Side-chain choices in a minibinder against a Chitinophaga toxin

The target, a toxin from Chitinophaga or possibly one domain of it: MEKLYIENYLKALHHKIKVGGIIKYVDDEKKNSMALLVMELPLGERKKVIEELRVEDYIGGPIENKGSADAPVVWVFGKMIREYEVCIKISIGEKNDSPICISFHPAKEPMVYPFKHQ

The starting minibinder, 94 residues long: NSSSFLSISGLSEEDRRRLAKKARELLELRKAGKSEEEFLRTARAIIREIGGPDARFSRSDVRQLKRNLKDNGIDPREAGFLAYYFVMAYMEEN

Co-folded model of the target and the binder:
């Protein structure tokens, strides 16, 4: 994976958020709802973090959805938010769809950042 | 909505130290690369052993849990991680 592809993805993602103003969240997923409880995230903090993602935060992706060619691909980022290393999984979606933040919760294992310089 | 929450303040000092010791065992499972399911199972067992079958968490309890872990020598990143998984383990059962 080259940095340019990640930069282009982030530009597209950030542009879509800027013009559409909305990120959808999967808060009924237990990992996400428990993360909100434990981390005590202020309202809007997730959007702010996603808007600030950089190439250095990249972990992996695009990842194809298992068993379905029609499912949107997922990109994975990591970010330190206070004491938590947070796994962020995003699908940018089709042209007219809002991006979906599928995961926003502490990672079970330390994450590896391929493009983070020391 | 839920009206009961586990009070970490209700645990004896010895039980608070035991909780921290058991929580370190979870960190060893993390280092060993055990599955998330095995990790959650172990976390549930710890909650039941120390806090009993009616253990519950509120925001206040989560802060107290993290403080207890840190007071017993667990570094802040690890305390946050452990608190998250204890809450996850509790909520998956209920």
């Amino acid at each position: 994976m080259e940095k340019l592809y990640i930069e282009n993805y982030l530009k597209a993602l950030h542009h879509k958020i800027k013009v559409g103003g909305i990120i959808k969240y999967v808060d009924d997923e237990k990992k996400n709802s428990m993360a909100l409880l434990v981390m005590e995230l202020p309202l809007g903090e997730r959007k702010k973090v996603i808007e600030e993602l950089r190439v250095e935060d990249y972990i992996g992706g695009p990842i194809e959805n298992k068993g379905s060619a029609d499912a949107p691909v997922v990109w994975v980022f990591g970010k330190m938010i206070r004491e938590y290393e947070v796994c962020i999984k995003i699908s940018i979606g089709e042209k007219n769809d809002s991006p979906i933040c599928i995961s926003f919760h502490p990672a079970k294992e330390p994450m590896v950042y391929p493009f983070k310089h020391q | 909505n839920s009206s009961s929450f586990l009070s970490i303040s209700g645990l004896s000092e010895e039980d608070r130290r035991r909780l921290a010791k058991k929580a370190r065992e979870l960190l060893e499972l993390r280092k060993a690369g055990k599955s998330e399911e095995e990790f959650l199972r172990t976390a549930r067992a710890i909650i039941r052993e120390i806090g009993g079958p009616d253990a519950r968490f509120s925001r206040s309890d989560v802060r107290q849990l993290k403080r207890n872990l840190k007071d017993n020598g667990i570094d802040p990143r690890e305390a946050g991680f452990l608190a998250y998984y204890f809450v996850m383990a509790y909520m998956e059962e209920n």

The target site comprises a helix bearing K30, K31, M34, A35 and V38, the acidic loop residues E40 and E83, the strand residues M80 and Y84, and a segment from H105 to P110. The binder lays its helix 4 across this surface, with further contacts from its other helices and a loop. Both chains have a tyrosine numbered 84, and the target's is always called target Y84.

All structures here are predicted, and every verdict on binding is computed from them rather than measured. Each variant carries mutations in the binder and is compared with the parent sequence, the best design up to that point.

Due to F39I/G80A/Y90A, the predicted interaction is reinforced. F39 has no lasting contact with the target, whereas I39 rests against target K108. In helix 4, G80 only grazes target E83 and target Y84, and the added methyl of A80 packs against both. Alanine also generally suits a helix better than glycine. Position 90 has no steady contact in either form. The credit cannot be divided, and all three mutations enter the parent sequence.

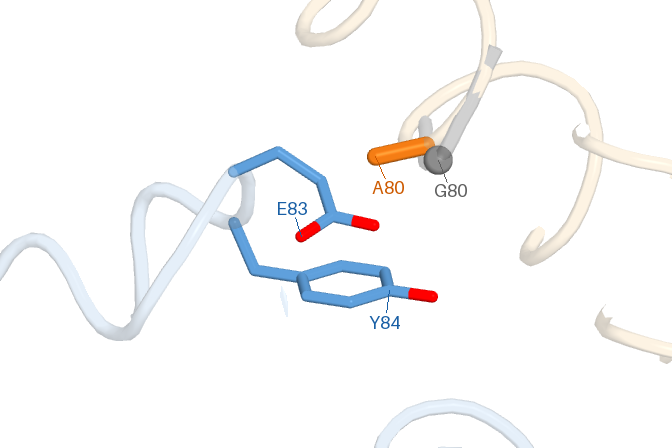
G80A beside target E83 and target Y84, with the old residue in gray, the new in orange and the target's residues in blue. In every panel, a dashed line is a polar contact in that particular model; the discussion ignores those that don't recur across predictions.

The predicted effect of A80M/Y84V on target engagement is a large reduction. The variant cannot be placed reliably on the target. In the parent sequence, binder Y84 hydrogen-bonds to the backbone of target K31 and lies against target M34, A35, V38 and P106. Valine probably cannot span that patch, and methionine may crowd the space that A80 fills.

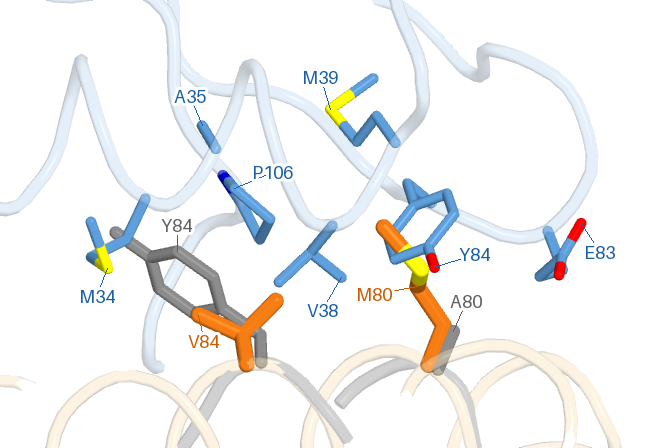
Y84V and A80M laid onto the parent sequence's pose, near target M34, V38, E83 and P106.

Under P76Y/Y84I, modelled binding is far worse, and no dependable arrangement of the complex emerges. Binder P76 only brushes target E83, so the more evident loss is at position 84. Isoleucine is hydrophobic, but lacks tyrosine's flat ring and hydroxyl.

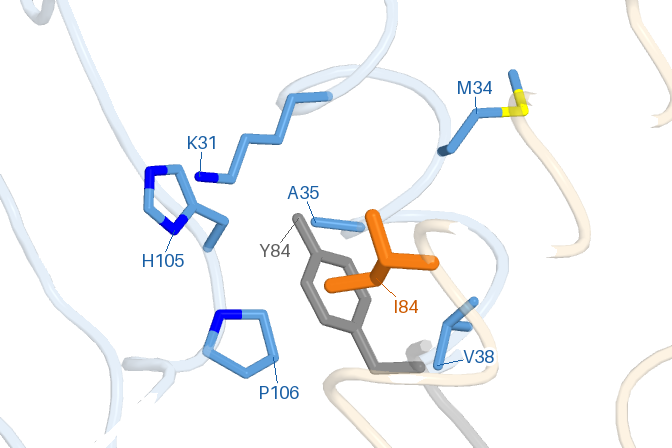
Y84I among target K31, M34, A35, V38 and P106.

With F81L/Y85F/E92Q applied, binding is expected to fall sharply. F81 packs against target K108, while the smaller L81 merely skims target P106 to K108. Q92 gives up the contact of E92 with target K30, and binder K34 loses its backbone hydrogen bond to target K108. F85 sits more firmly on that lysine than Y85 does, but apparently cannot compensate.

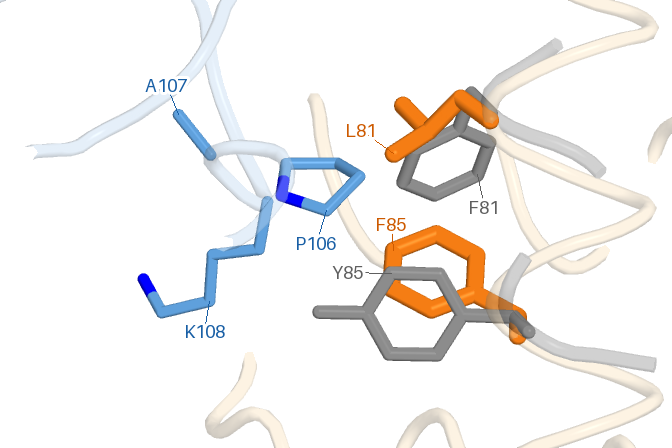
F81L and Y85F beside target P106, A107 and K108.

Due to S35E/V62M/K66W, the computed interaction is severely undermined, and the binder's position becomes uncertain. Binder K66 ordinarily forms a salt bridge with target E83 and a hydrogen bond with target Y84, and uncharged tryptophan cannot keep the bridge. The mutations at V62, which meets target V38, and S35, which grazes target K108, may also contribute.

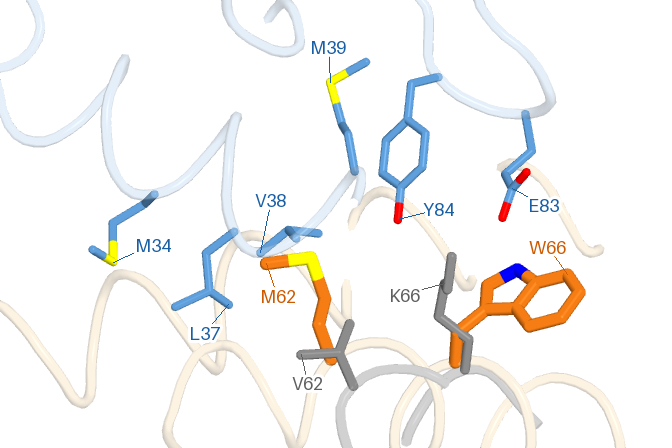
K66W and V62M laid onto the parent sequence's pose, near target V38, target E83 and target Y84.

For V62M/E92W, predicted target engagement is greatly reduced. Locally, contacts grow: M62 reaches target Y84 as well as target V38, and W92 extends from target K30 to K31 and M34. Binder R30 and R59 gain packing too. However, the salt bridge from binder R63 to target E40 disappears, as do the hydrogen bonds from binder K66 to target Y84 and from binder Y84 to target K31. The added bulk may shift the binder enough to break these polar pairings.

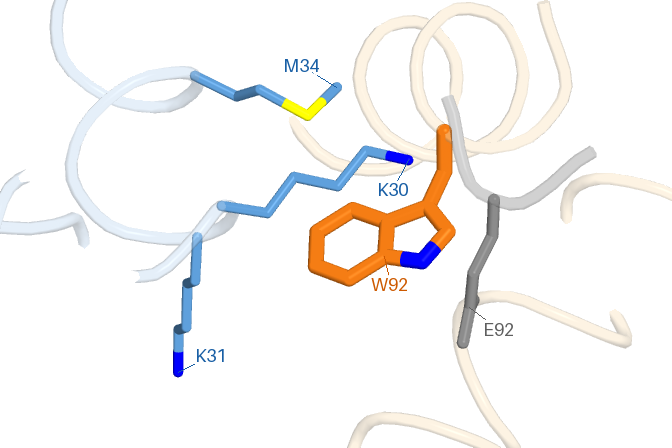
E92W beside target K30, K31 and M34.

Under M88L/M91A, predicted binding is better. L88 keeps the packing of M88 against target K30, K31 and M34, and A91 still touches target M34. A backbone hydrogen bond to target K30 passes from position 88 to 91, and binder Y84 gains packing against target K31. Replacing long, flexible methionines may let the helices settle together. Both mutations are carried forward.

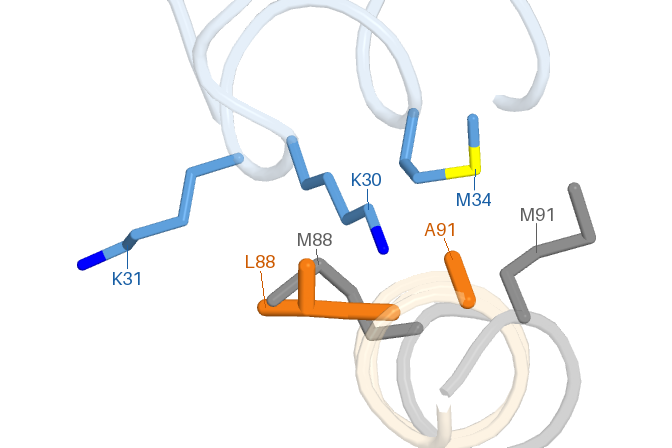
M88L and M91A facing target K30, K31 and M34.

With Y85H/L88M applied, expected binding is much reduced, and the complex has no trustworthy model. Binder Y85 lies on target K108 in the parent sequence, and L88 on the target helix. Earlier designs accommodate M88, which casts suspicion on the smaller, more polar histidine, although those designs also contain M91.

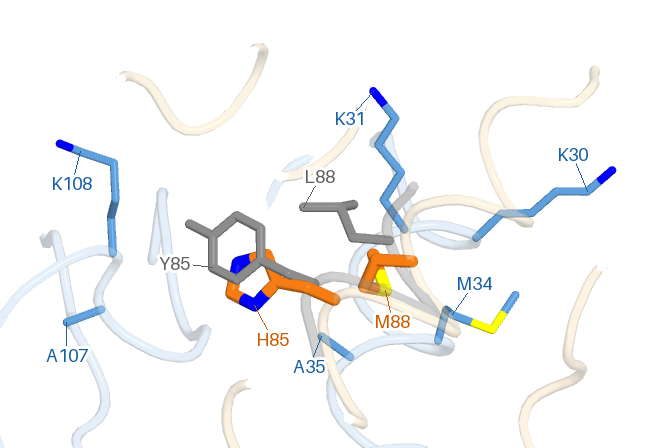
L88M and Y85H near target K30, K31, M34 and K108.

Due to I39D/Y85M, the modelled interaction is undermined. I39 and Y85 both press against target K108, but D39 hardly reaches it and M85 makes no steady contact. Binder E36 picks up packing there, while binder K34 loses its hydrogen bond and binder R30 leaves target E109. The target lysine seems better served by nonpolar contact along its chain than by an opposite charge at position 39.

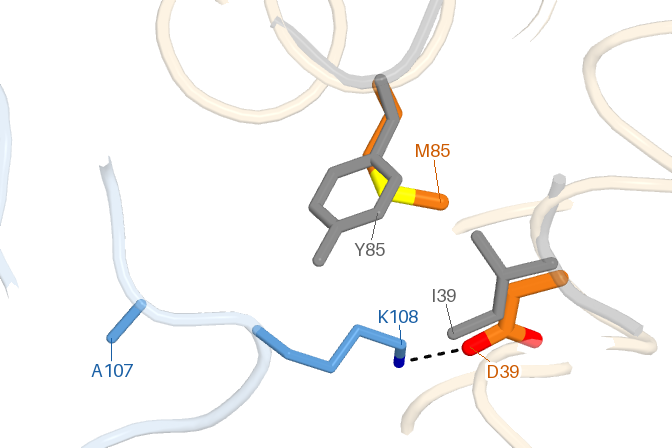
Y85M and I39D beside target A107 and K108.

The computed effect of P76L/Y84E/E92Q is a steep drop in target engagement, with no reliable bound arrangement. Binder P76 and E92 touch the target only lightly. The likelier cause is therefore Y84E, which removes the ring and presents a charge to the nonpolar patch around target M34 and V38.

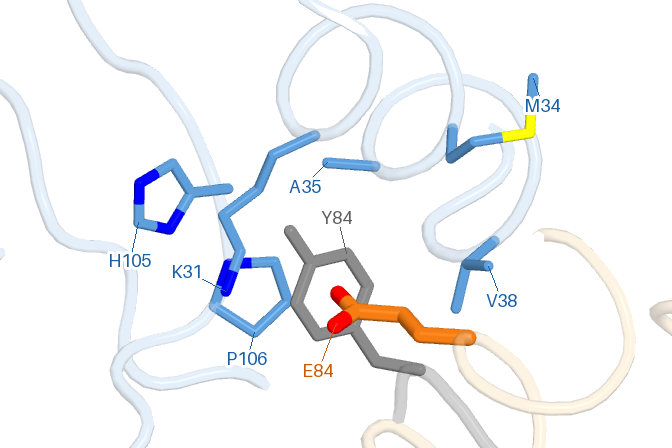
Y84E among target K31, M34, A35, V38 and P106.

Under E36D/Y84F, predicted binding is worse. D36 preserves the salt bridge to target K31, and F84 packs against the same residues as tyrosine, but the hydrogen bond to the target K31 backbone is gone. This suggests that the ring seats the binder and the hydroxyl adds to the fit, though the shorter acid at position 36 may share the cost.

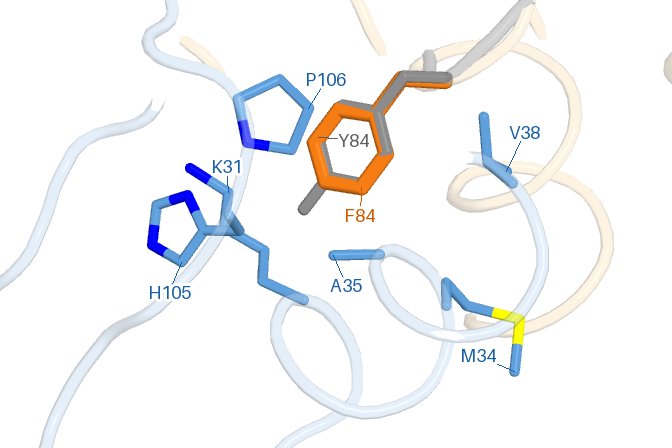
Y84F beside target K31, M34, A35, V38 and P106.

With E36D/L88V/E92K applied, binding is expected to weaken. D36 again keeps its salt bridge, but the shorter V88 no longer reaches target K31. K92 loses the light contact with target K30, perhaps through charge repulsion. Farther away, binder I39 comes off target K108 and binder R77 off target E83.

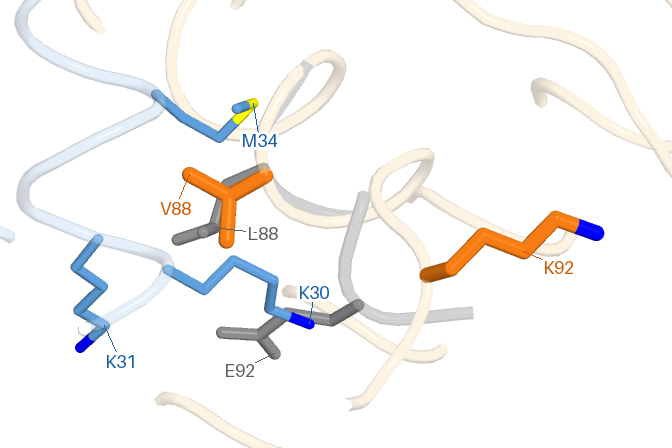
L88V and E92K near target K30, K31 and M34.

Due to Y84E/V87A, the predicted interaction is badly undermined, leaving the binder without a well-defined placement. Binder Y84 and V87 both cover target M34 and V38. Making one charged and shortening the other probably strips away much of that hydrophobic contact.

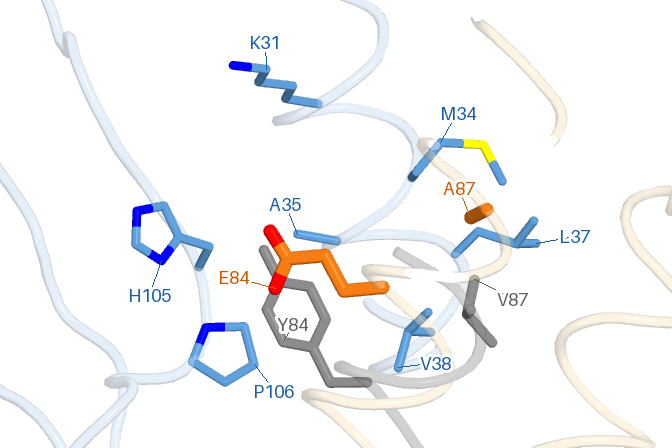
Y84E and V87A facing target M34, A35, L37 and V38.

The modelled effect of V62M/Y84V is a large loss of target engagement. Both original side chains meet target V38, but the variant's structure is too uncertain for new contacts to be read. Valine at position 84 has now fared poorly with different partners, which points toward the missing ring.

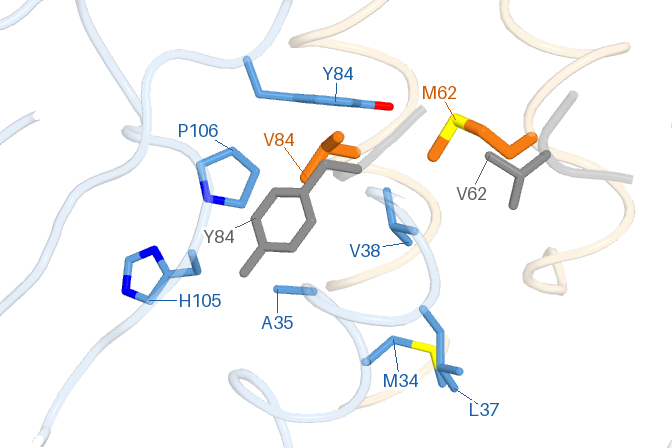
Y84V and V62M near target M34, V38 and P106.

Under Y84E/Y85F, computed binding is far worse, and no convincing complex forms. F85 retains a ring that could still lie on target K108. Glutamate at position 84 is the more drastic mutation, and is common to other variants with this outcome.

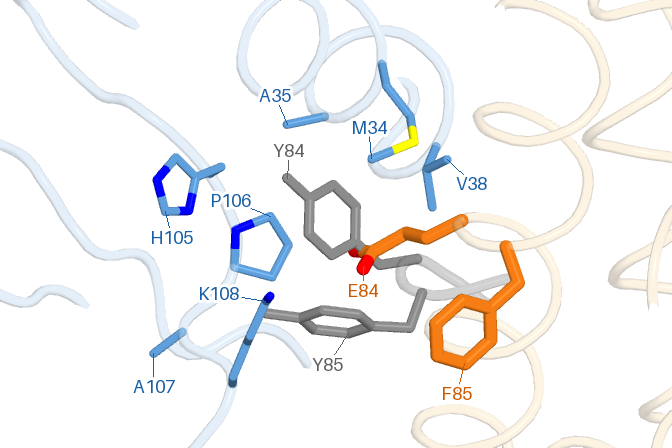
Y84E and Y85F near target M34, V38, P106 and K108.

With Y85F/L88F/A91P applied, predicted binding is greatly reduced, and the binder's orientation is unresolved. L88 and A91 sit against target K30 and M34 in the parent sequence. Phenylalanine may be too bulky there, and proline, which lacks a backbone NH, may distort the end of helix 4.

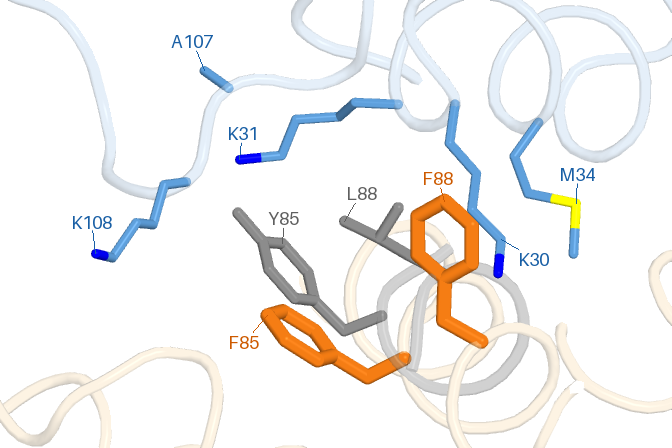
L88F and Y85F beside target K30, K31, M34 and K108.

Due to E36K/Y84H, the modelled interaction is strongly undermined, with no credible placement on the target. K36 puts a positive charge where E36 pairs with target K31. H84 is aromatic, but smaller and more polar than tyrosine. Either mutation could account for the loss.

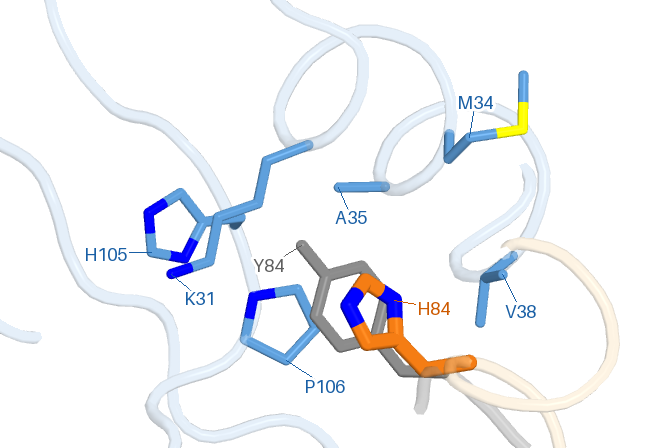
Y84H among target K31, M34, A35, V38 and P106.

The predicted effect of A55V/F81W is improved target engagement. F81 simply rests on target K108, whereas W81 hydrogen-bonds to the backbone of target A107 and K108. Tryptophan keeps an aromatic surface and adds an NH donor suited to exposed loop carbonyls. Binder R30 also trades packing against target E109 for a hydrogen bond to the target K108 backbone. Position 55 has no steady target contact before or after, so F81W is the likelier contributor, though it is not tested alone. Both mutations join the parent sequence.

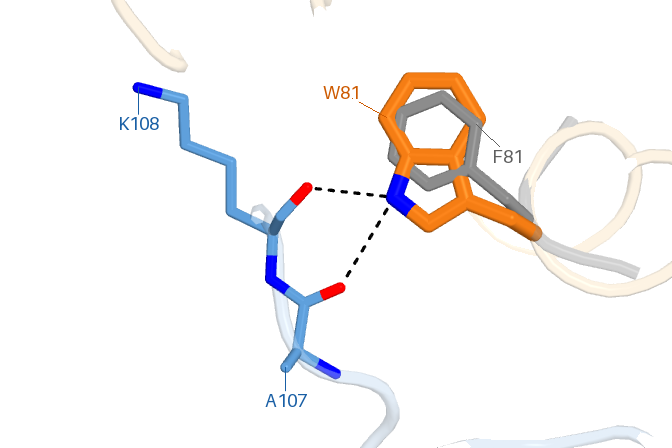
F81W beside target A107 and K108.

Under I39Q/A80I/L88Q, expected binding is far worse. Q39 lets go of target K108, and Q88 retains only target M34. The larger I80 keeps target Y84 but exchanges target E83 for V38. Binder K34 and K66 lose their hydrogen bonds to target K108 and target Y84, respectively. New contacts, including a salt bridge from binder E36 to target K108, suggest a shifted interface that does not repay these losses.

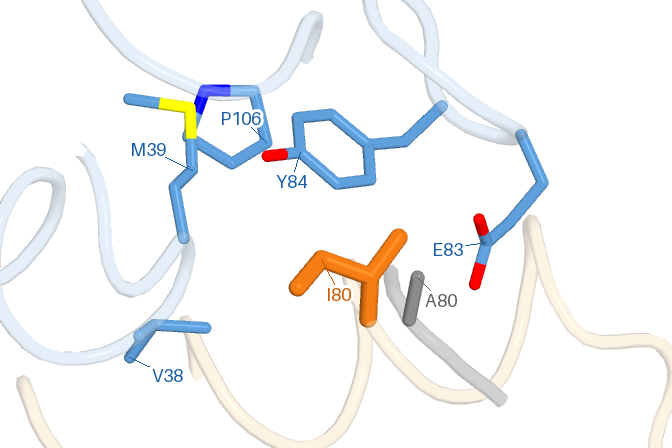
A80I near target V38, target E83 and target Y84.

The best design overall carries F39I/A55V/G80A/F81W/M88L/Y90A/M91A. It is predicted to bind far better than the starting design, and its interface is modelled with confidence.

Its sequence is: NSSSFLSISGLSEEDRRRLAKKARELLELRKAGKSEEEILRTARAIIREIGGPDVRFSRSDVRQLKRNLKDNGIDPREAAWLAYYFVLAAAEEN

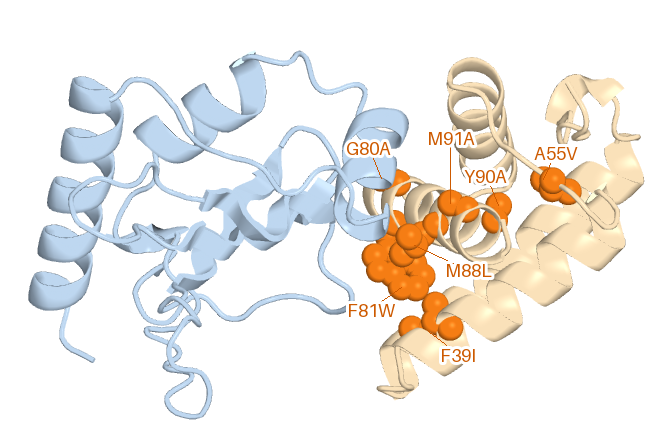
The whole final complex, with the target in pale blue, the binder in pale orange and side chains that differ from the start as orange spheres.

Against this target, the predictions favor a binder helix centered on tyrosine at position 84, with its ring over target M34, A35, V38 and P106 and a hydrogen bond to the target K31 backbone. Every variant replacing it fares worse, always alongside other mutations, and only phenylalanine retains a defined complex. Around it they favor compact nonpolar side chains: alanine at 80 and 91, valine at 62 and 87, and leucine at 88.

At target K108, the predictions favor packing from isoleucine at 39 and tyrosine at 85, together with hydrogen bonds from tryptophan at 81 and from binder R30 and K34. Complementary charges complete the interface, with binder E36 facing target K31, binder R63 facing target E40 and binder K66 facing target E83.

The combinations they disfavor include aliphatic, acidic or histidine side chains at binder position 84, polar ones at 39 or 88, replacements of Y85, extra bulk at 62 or 80, and proline at 91. Added packing is not expected to help when it comes at the expense of the existing hydrogen bonds and salt bridges.